# Mutating a minibinder against an S-protein homolog

The target is an S-protein homolog from Handroanthus impetiginosus.

Target sequence: MAHILKKSVLFFLLYQFFFLQPMAKKCFLTDRFEVHVLNALPPNSPPLFAHCASGDDDLGNRTLSYPNQEFHWSFCESILHNTFFFCTLSWGPKHTYLIAYKSGWNSKCPSFVCTFAAKTDGIYFSGEIPVALKKVINW

Starting binder sequence: MEYKEKITAEDLANYQPDGFFEHRKDGNKEIIIFVAKNEDGEKVAFRFKIDDDDEDSEFGSNLEIYIIPFEEFIKKK

Structure prediction before any mutation:
């Protein structure tokens, strides 16, 4: 009886461990980064359009219509250290390119979170938490 | 067909990413080549040159982006 009960308790604990563990995204041998693109424009501005992609992933067209609206994505740094994300940003008649990430940016994003914010005069960047934006691109 | 056909950010918005990057270093500069296609499915290669001394080029502002037809890019490899 005690032997049978012991096996059942072990199976139940293994079942909880296997099926109830949160499915956190983990990277094999590399760091996980997260990139945010934020609308920091005044109210009643035209929408911010963004299209971001890497060689492997196209994140699609995104429309950020309201202040403080954002989109973000996460990814594993490539084992070969050849990760590169590129965006085009459009706001009314204004357009720019943005390198949103490339391998080696643990130096620019020591928090593993890279934040870009579109403002009326350009694009601002922070690699810190809490966010400390500095302008990096003029429109 | 020259490498030096420069494009604007507005023009680039008409292309979709479609392929491999090349990423290599040339002294203090990094060269990234990005393959894309236009609305008609025509492939091109974009070449970015990133200068370590210019913080604007690190994020893509004021980059000179050069475009060549994809077929010419292949021939030069």
């Amino acid at each position: 009886m005690a032997h049978i009960l012991k096996k059942s308790v072990l199976f139940f604990l293994l079942y909880q461990f296997f099926f109830l563990q949160p499915m956190a995204k983990k990277c094999f041998l590399t760091d996980r980064f997260e990139v945010h693109v934020l609308n920091a424009l005044p109210p009643n501005s035209p929408p911010l359009f963004a299209h971001c992609a890497s060689g492997d992933d196209d994140l699609g067209n995104r429309t950020l219509s309201y202040p403080n609206q954002e989109f973000h994505w996460s990814f594993c740094e490539s084992i070969l250290h050849n990760t590169f994300f590129f965006c085009t940003l459009s706001w009314g008649p204004k357009h720019t390119y943005l390198i949103a990430y490339k391998s080696g940016w643990n130096s620019k994003c020591p928090s593993f979170v890279c934040t870009f914010a579109a403002k009326t005069d350009g694009i601002y960047f922070s690699g810190e938490i809490p966010v400390a934006l500095k302008k990096v691109i003029n429109w | 067909m020259e490498y030096k056909e420069k494009i604007t950010a507005e023009d680039l918005a008409n292309y979709q990413p479609d392929g491999f990057f090349e990423h290599r270093k040339d002294g203090n500069k990094e060269i990234i080549i990005f393959v894309a296609k236009n609305e008609d499915g025509e492939k091109v290669a974009f070449r970015f040159k990133i200068d370590d001394d210019d913080e604007d080029s690190e994020f893509g502002s004021n980059l000179e982006i050069y475009i060549i037809p994809f077929e010419e890019f292949i021939k030069k490899k």

All structures and binding effects here are predictions drawn from modelled interfaces, not measurements.

Trial 1. The binder mutation E10V is likely a wash. E10, in the first helix, rests against target H95, whereas the shorter valine only grazes it. Binder F34 also picks up a contact with target F86. The H95 contact at this position seems to matter little, and the starting design remains the current lead.

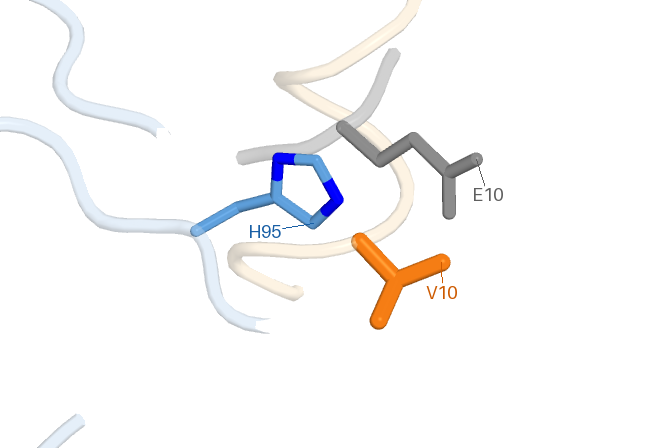
E10V beside target H95, with the old side chain in gray, the new one in orange and target residues in blue. Each close-up shows one of several predicted models, with close polar atoms joined by dashes; the discussion ignores those that don't recur across predictions.

Trial 2. For F59I, the predicted effect on complex formation is a loss. Loop residue F59 makes a backbone-to-backbone hydrogen bond with target I99 and nestles among target W105, K108, F116, F125, V136 and I137. With isoleucine, the binder cannot be placed reliably. A smaller, branched side chain probably cannot fill this largely hydrophobic pocket as the ring does, and F59 stays.

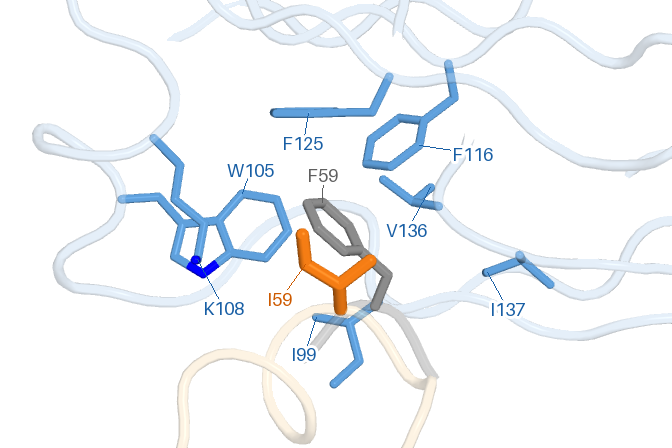
F59I with target I99, W105, K108, F116, F125, V136 and I137.

Trial 3. According to the prediction, the E58L variant binds the target about as well as the current lead. E58, in the second helix, forms a salt bridge with target K108. Leucine still lies against that lysine but cannot pair with its charge, and binder F34 again reaches target F86. The salt bridge appears dispensable, but the mutation is not adopted.

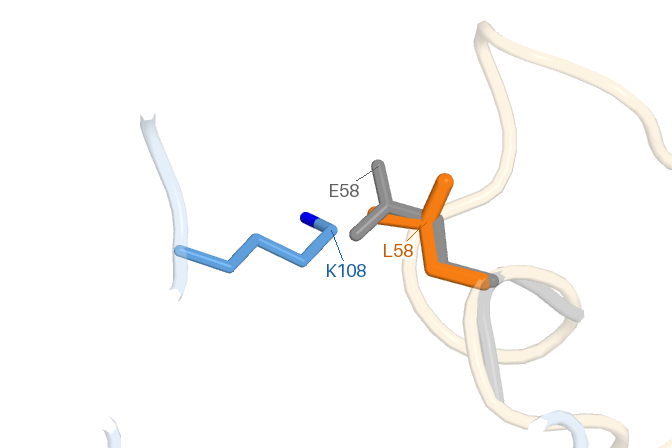
E58L next to target K108.

Trial 4. L12V probably makes little difference to binding. From the first helix, L12 touches target F86, T88 and Y97, and valine keeps F86 and T88 while losing Y97. The position seems to tolerate a smaller hydrophobic residue. The current lead is unchanged.

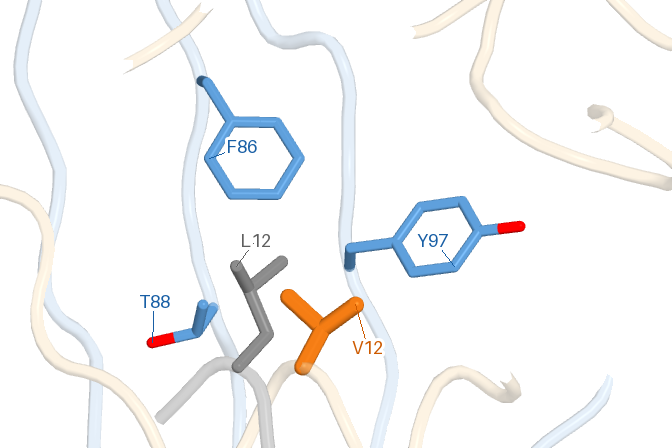
L12V with target F86, T88 and Y97.

Trial 5. I32V brings a predicted gain in binding. Both residues sit against target F84 from the third strand, but with valine present, binder F48 reaches F84 too. Removing a methyl group may let the neighboring side chains settle more closely around that ring. The I32V variant becomes the current lead.

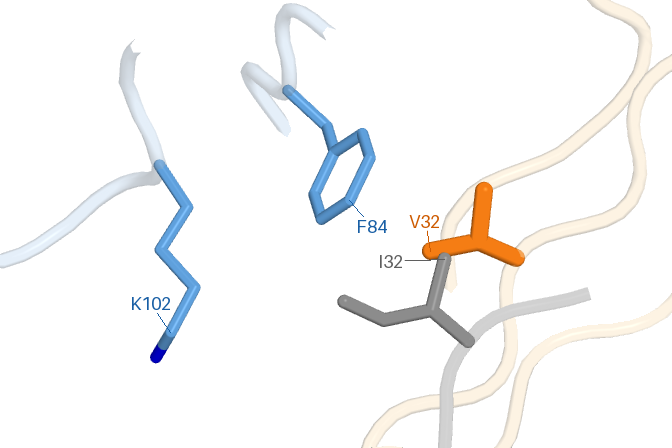
I32V with target F84 and K102.

Trial 6. The variant combining A13K, F20D, N28S and V32I is predicted to bind worse than the current lead. In the lead, A13 contacts target H95 and V32 contacts target F84, while in the loops F20 brushes target G55 and N28 has no stable partner. The variant has no dependable binding arrangement to inspect. Undoing I32V plausibly contributes, though the mutations cannot be separated, and all are dropped.

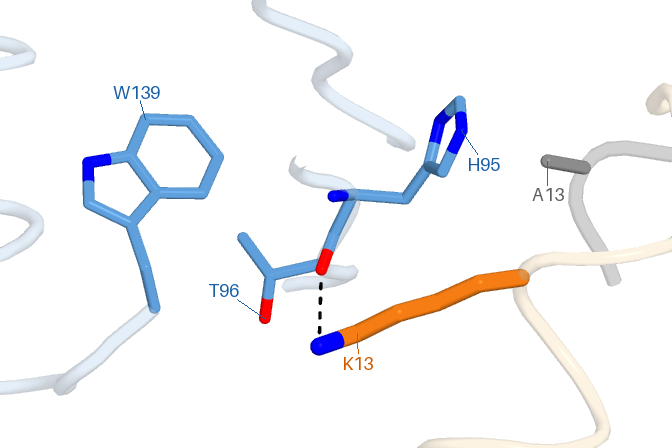
A13K with target H95, T96 and W139.

Trial 7. Together, L12A, D52N and S61A are likely neutral. Alanine at 12 gives up target F86 and T88 but retains Y97. Neutral N52 loses the salt bridge that D52 makes from the second helix to target K102. Meanwhile, A61 sits more firmly against target I137 than serine does, and binder T8 gains a backbone hydrogen bond to target Y97. These changes may cancel or may each be minor, and none is kept.

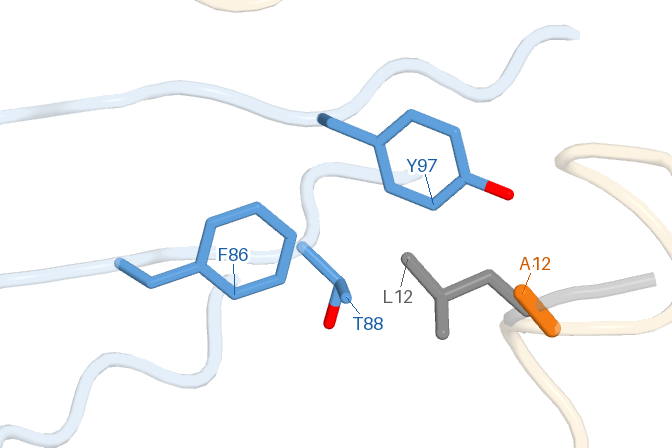
L12A with target F86, T88 and Y97.

Trial 8. For F20W, H23R, S57L and S61A, the computed result is no real change in binding. On the second strand, R23 reproduces the histidine's hydrogen bond to the backbone of target N82 and its packing with N82 and F84. L57, like serine, only skims target I99, while W20 and A61 lose their predecessors' faint contacts. Binder F21 gains target F86, but the larger side chains themselves find nothing new to grip. The current lead stands.

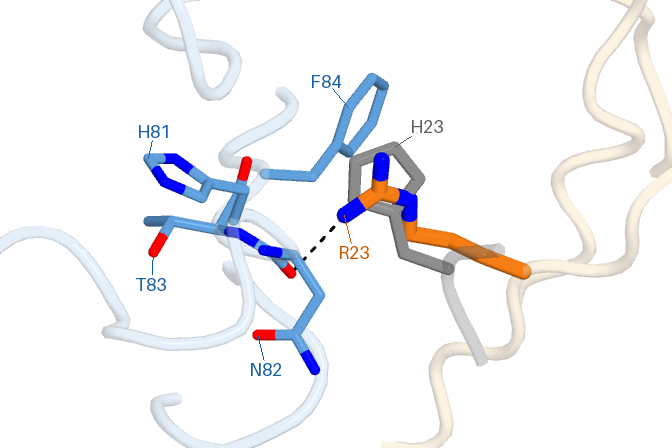
H23R with target H81, N82, T83 and F84.

Trial 9. The prediction has the Q16F, E30I and G60L variant binding far worse than the current lead. In the lead's loops, Q16 lightly touches target N61, and G60 lightly touches target Y97 and I99. E30, on the third strand, forms a salt bridge with target K102. The variant yields no trustworthy complex and is discarded. Losing the charge pair could be responsible, as could replacing a flexible glycine right beside F59.

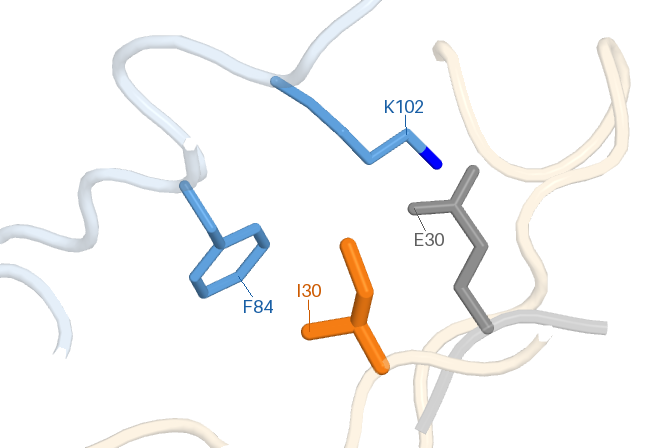
E30I with target F84 and K102.

Trial 10. The set L12F, A13V, E30V and F59W is likely a setback. W59 preserves the phenylalanine's pocket contacts and backbone hydrogen bond, and V13 still meets target H95. However, F12 holds only target T88, losing F86 and Y97, and V30 loses target K102 altogether. Binder T8 and S61 gain contacts, apparently without compensating. Another failure involving E30 suggests that its charge is useful, though it does not isolate the cause. The set is dropped.

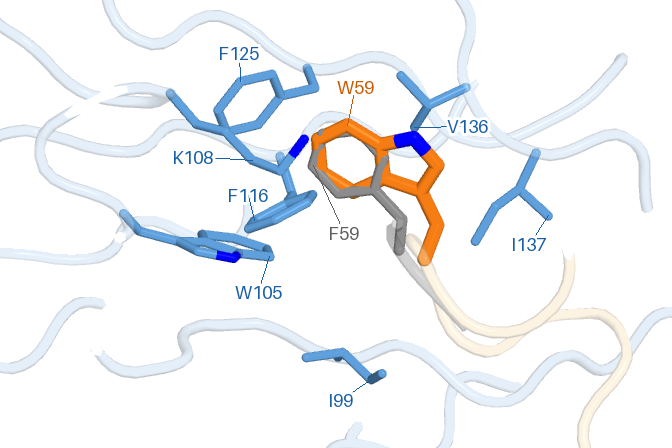
F59W with target I99, W105, K108, F116, F125, V136 and I137.

Trial 11. For F34W, E58K and L63A, the predicted consequence is a large gain in binding. F34, on the third strand, has no persistent target contact in the lead, whereas the broader tryptophan spreads across target H51, C52, A53, F86 and T88. K58 leaves target K108 and lies loosely near V136 and I137. In the loop, A63 trades leucine's packing against target Y97 for a backbone hydrogen bond to it.

The binder also shifts: its F21 and V32 reach target F86, its L12 leaves F86 and T88, its A9 leaves T96, and its K25 approaches the like-charged target K102. Covering more of the target's sheet is a plausible benefit, but this trial cannot divide the credit. All three mutations enter the current lead.

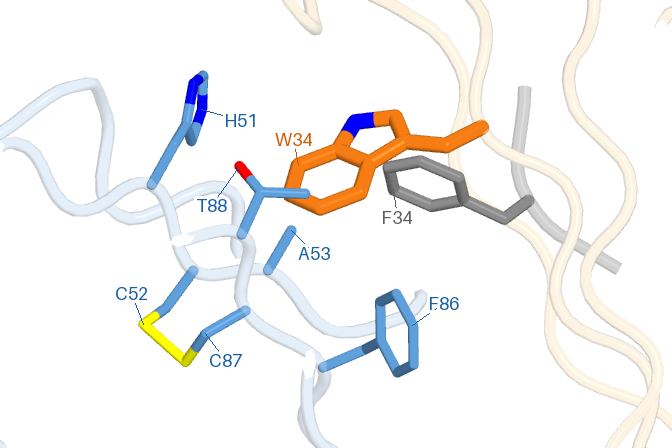
F34W with target H51, C52, A53, F86, C87 and T88.

Trial 12. With A9L, F48Y, K58R and N62K, the binder is predicted to bind far worse than the current lead. The contacts at these positions hardly change: L9 and K62 still meet target Y97, Y48 on the fourth strand keeps F86 and Y97, and R58 adds a glancing touch on K135. Elsewhere, binder D52 replaces E55 as a salt-bridge partner of target K102, E55 leaves target I99, and binder I50 gains target F86. These differences do not readily explain so large a loss. The variant is rejected.

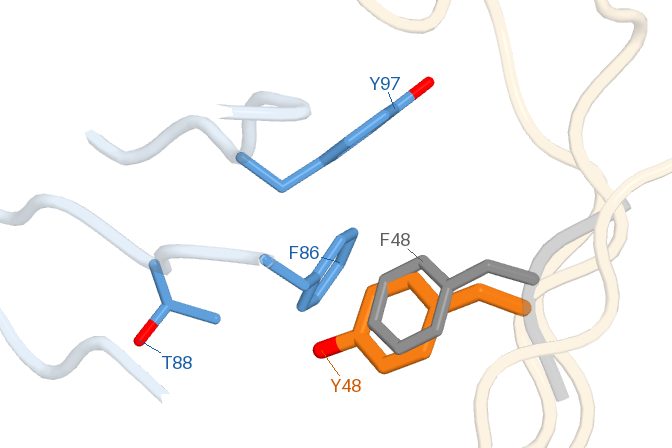
F48Y with target F86, T88 and Y97.

Trial 13. G19R, F21L and I50V together probably weaken binding. F21, on the second strand, covers target A53, S54, G55 and F86, but leucine holds none of them. Binder F20 takes over all except F86, while binder W34 loses A53 and binder A9 loses target Y97. R19 makes only marginal contacts with target H51 and D58, and V50 retains target I99. The missing ring at 21 is a reasonable suspect, though it is not tested alone. The current lead is retained.

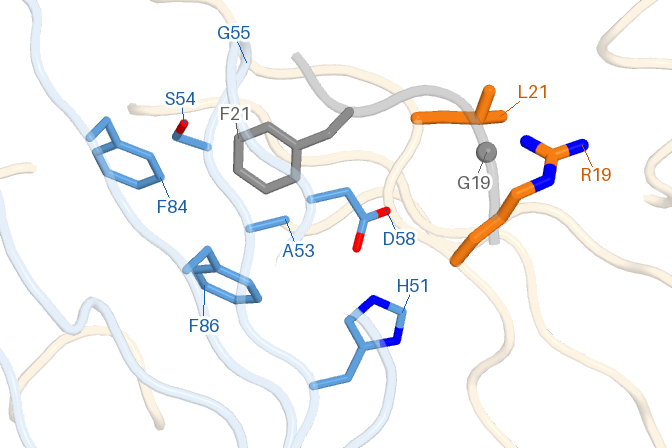
F21L and G19R with target H51, A53, S54, G55, D58, F84 and F86.

Trial 14. D56E leaves predicted complex formation about the same. D56, in the second helix, has a backbone hydrogen bond with target K108, whereas the longer glutamate makes no lasting contact. Nearby, binder D52 engages target I99 and K102 as E55 loosens its hold on them, and binder K25 moves away from K102. This rearrangement may offset the lost bond. D56 stays.

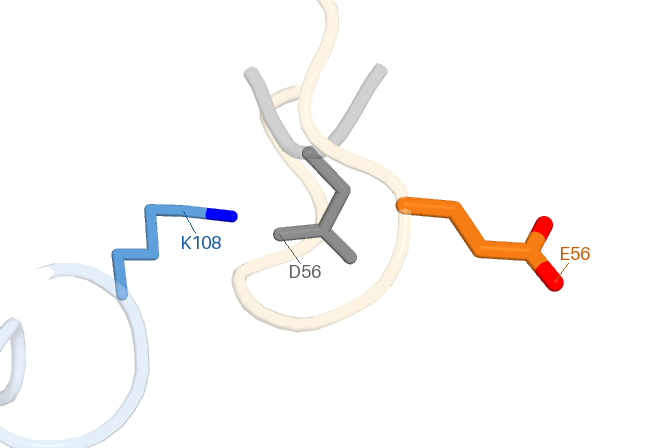
D56E next to target K108.

Trial 15. According to the prediction, the A63L variant binds far worse than the current lead. Leucine keeps the backbone hydrogen bond to target Y97 and adds side-chain packing there. However, binder S61 loses its own backbone hydrogen bond to Y97, and binder E55 loses target I99. The extra bulk probably keeps the loop from lying close along the target strand. This lone reversal shows that A63 matters in the design carrying W34 and K58, and alanine is kept.

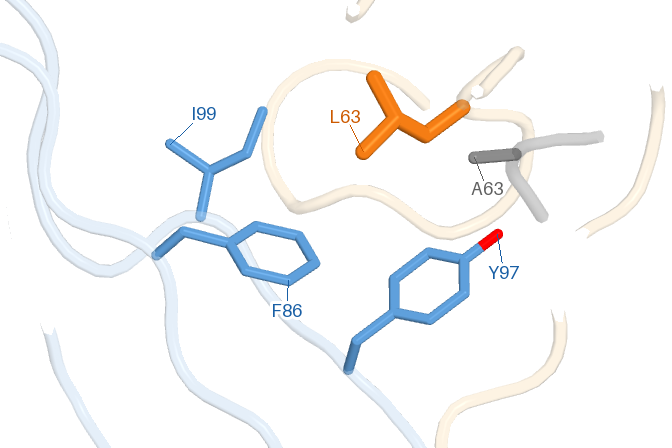
A63L with target F86, Y97 and I99.

Trial 16. The combination of A9P, E10Q, P17V and F20D is likely an improvement. P9 keeps alanine's contact with target Y97, Q10 adds a light touch on target P93 beside H95, and V17 meets target H51 as proline does. Neither residue at 20 engages the target consistently, and binder I50 gains target F86. Such small differences leave the gain largely unexplained, although proline can suit the start of a helix. All four mutations are carried forward.

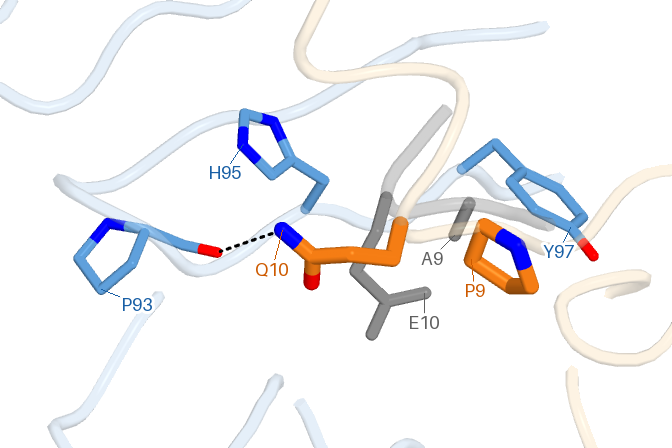
A9P and E10Q with target P93, H95 and Y97.

The best design is the trial 16 variant, which is predicted to bind far better than the starting design. It carries A9P, E10Q, P17V, F20D, I32V, F34W, E58K and L63A.

Final binder sequence: MEYKEKITPQDLANYQVDGDFEHRKDGNKEIVIWVAKNEDGEKVAFRFKIDDDDEDSKFGSNAEIYIIPFEEFIKKK

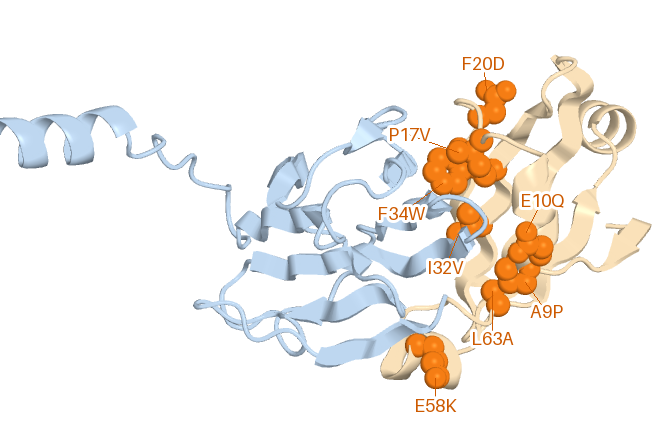
The whole final complex, with the target in pale blue, the binder in pale orange and side chains that differ from the start as orange spheres.

For this target, the predictions favor broad hydrophobic coverage of its sheet and an aromatic anchor in the pocket lined by W105, F116 and F125. Binder F59 supplies that anchor and pairs its backbone with target I99. On the sheet, the favored arrangement places binder W34 over target H51, C52, A53, F86, C87 and T88, flanked by binder F21, F48 and I50 around F86. Small side chains are preferred in two places: valine at binder position 32, against target F84 and F86, and alanine at 63, where the loop hydrogen-bonds to target Y97. Acidic binder residues E30 and E55 complement target K102, whereas the salt bridge from position 58 to target K108 appears optional.

The clearest choices to avoid are isoleucine at 59 and leucine at 63. Making E30 hydrophobic or shrinking F21 also looks risky, although those mutations are only seen in combinations. Binder positions 10, 12 and 56 tolerate the single substitutions tried, with no predicted benefit.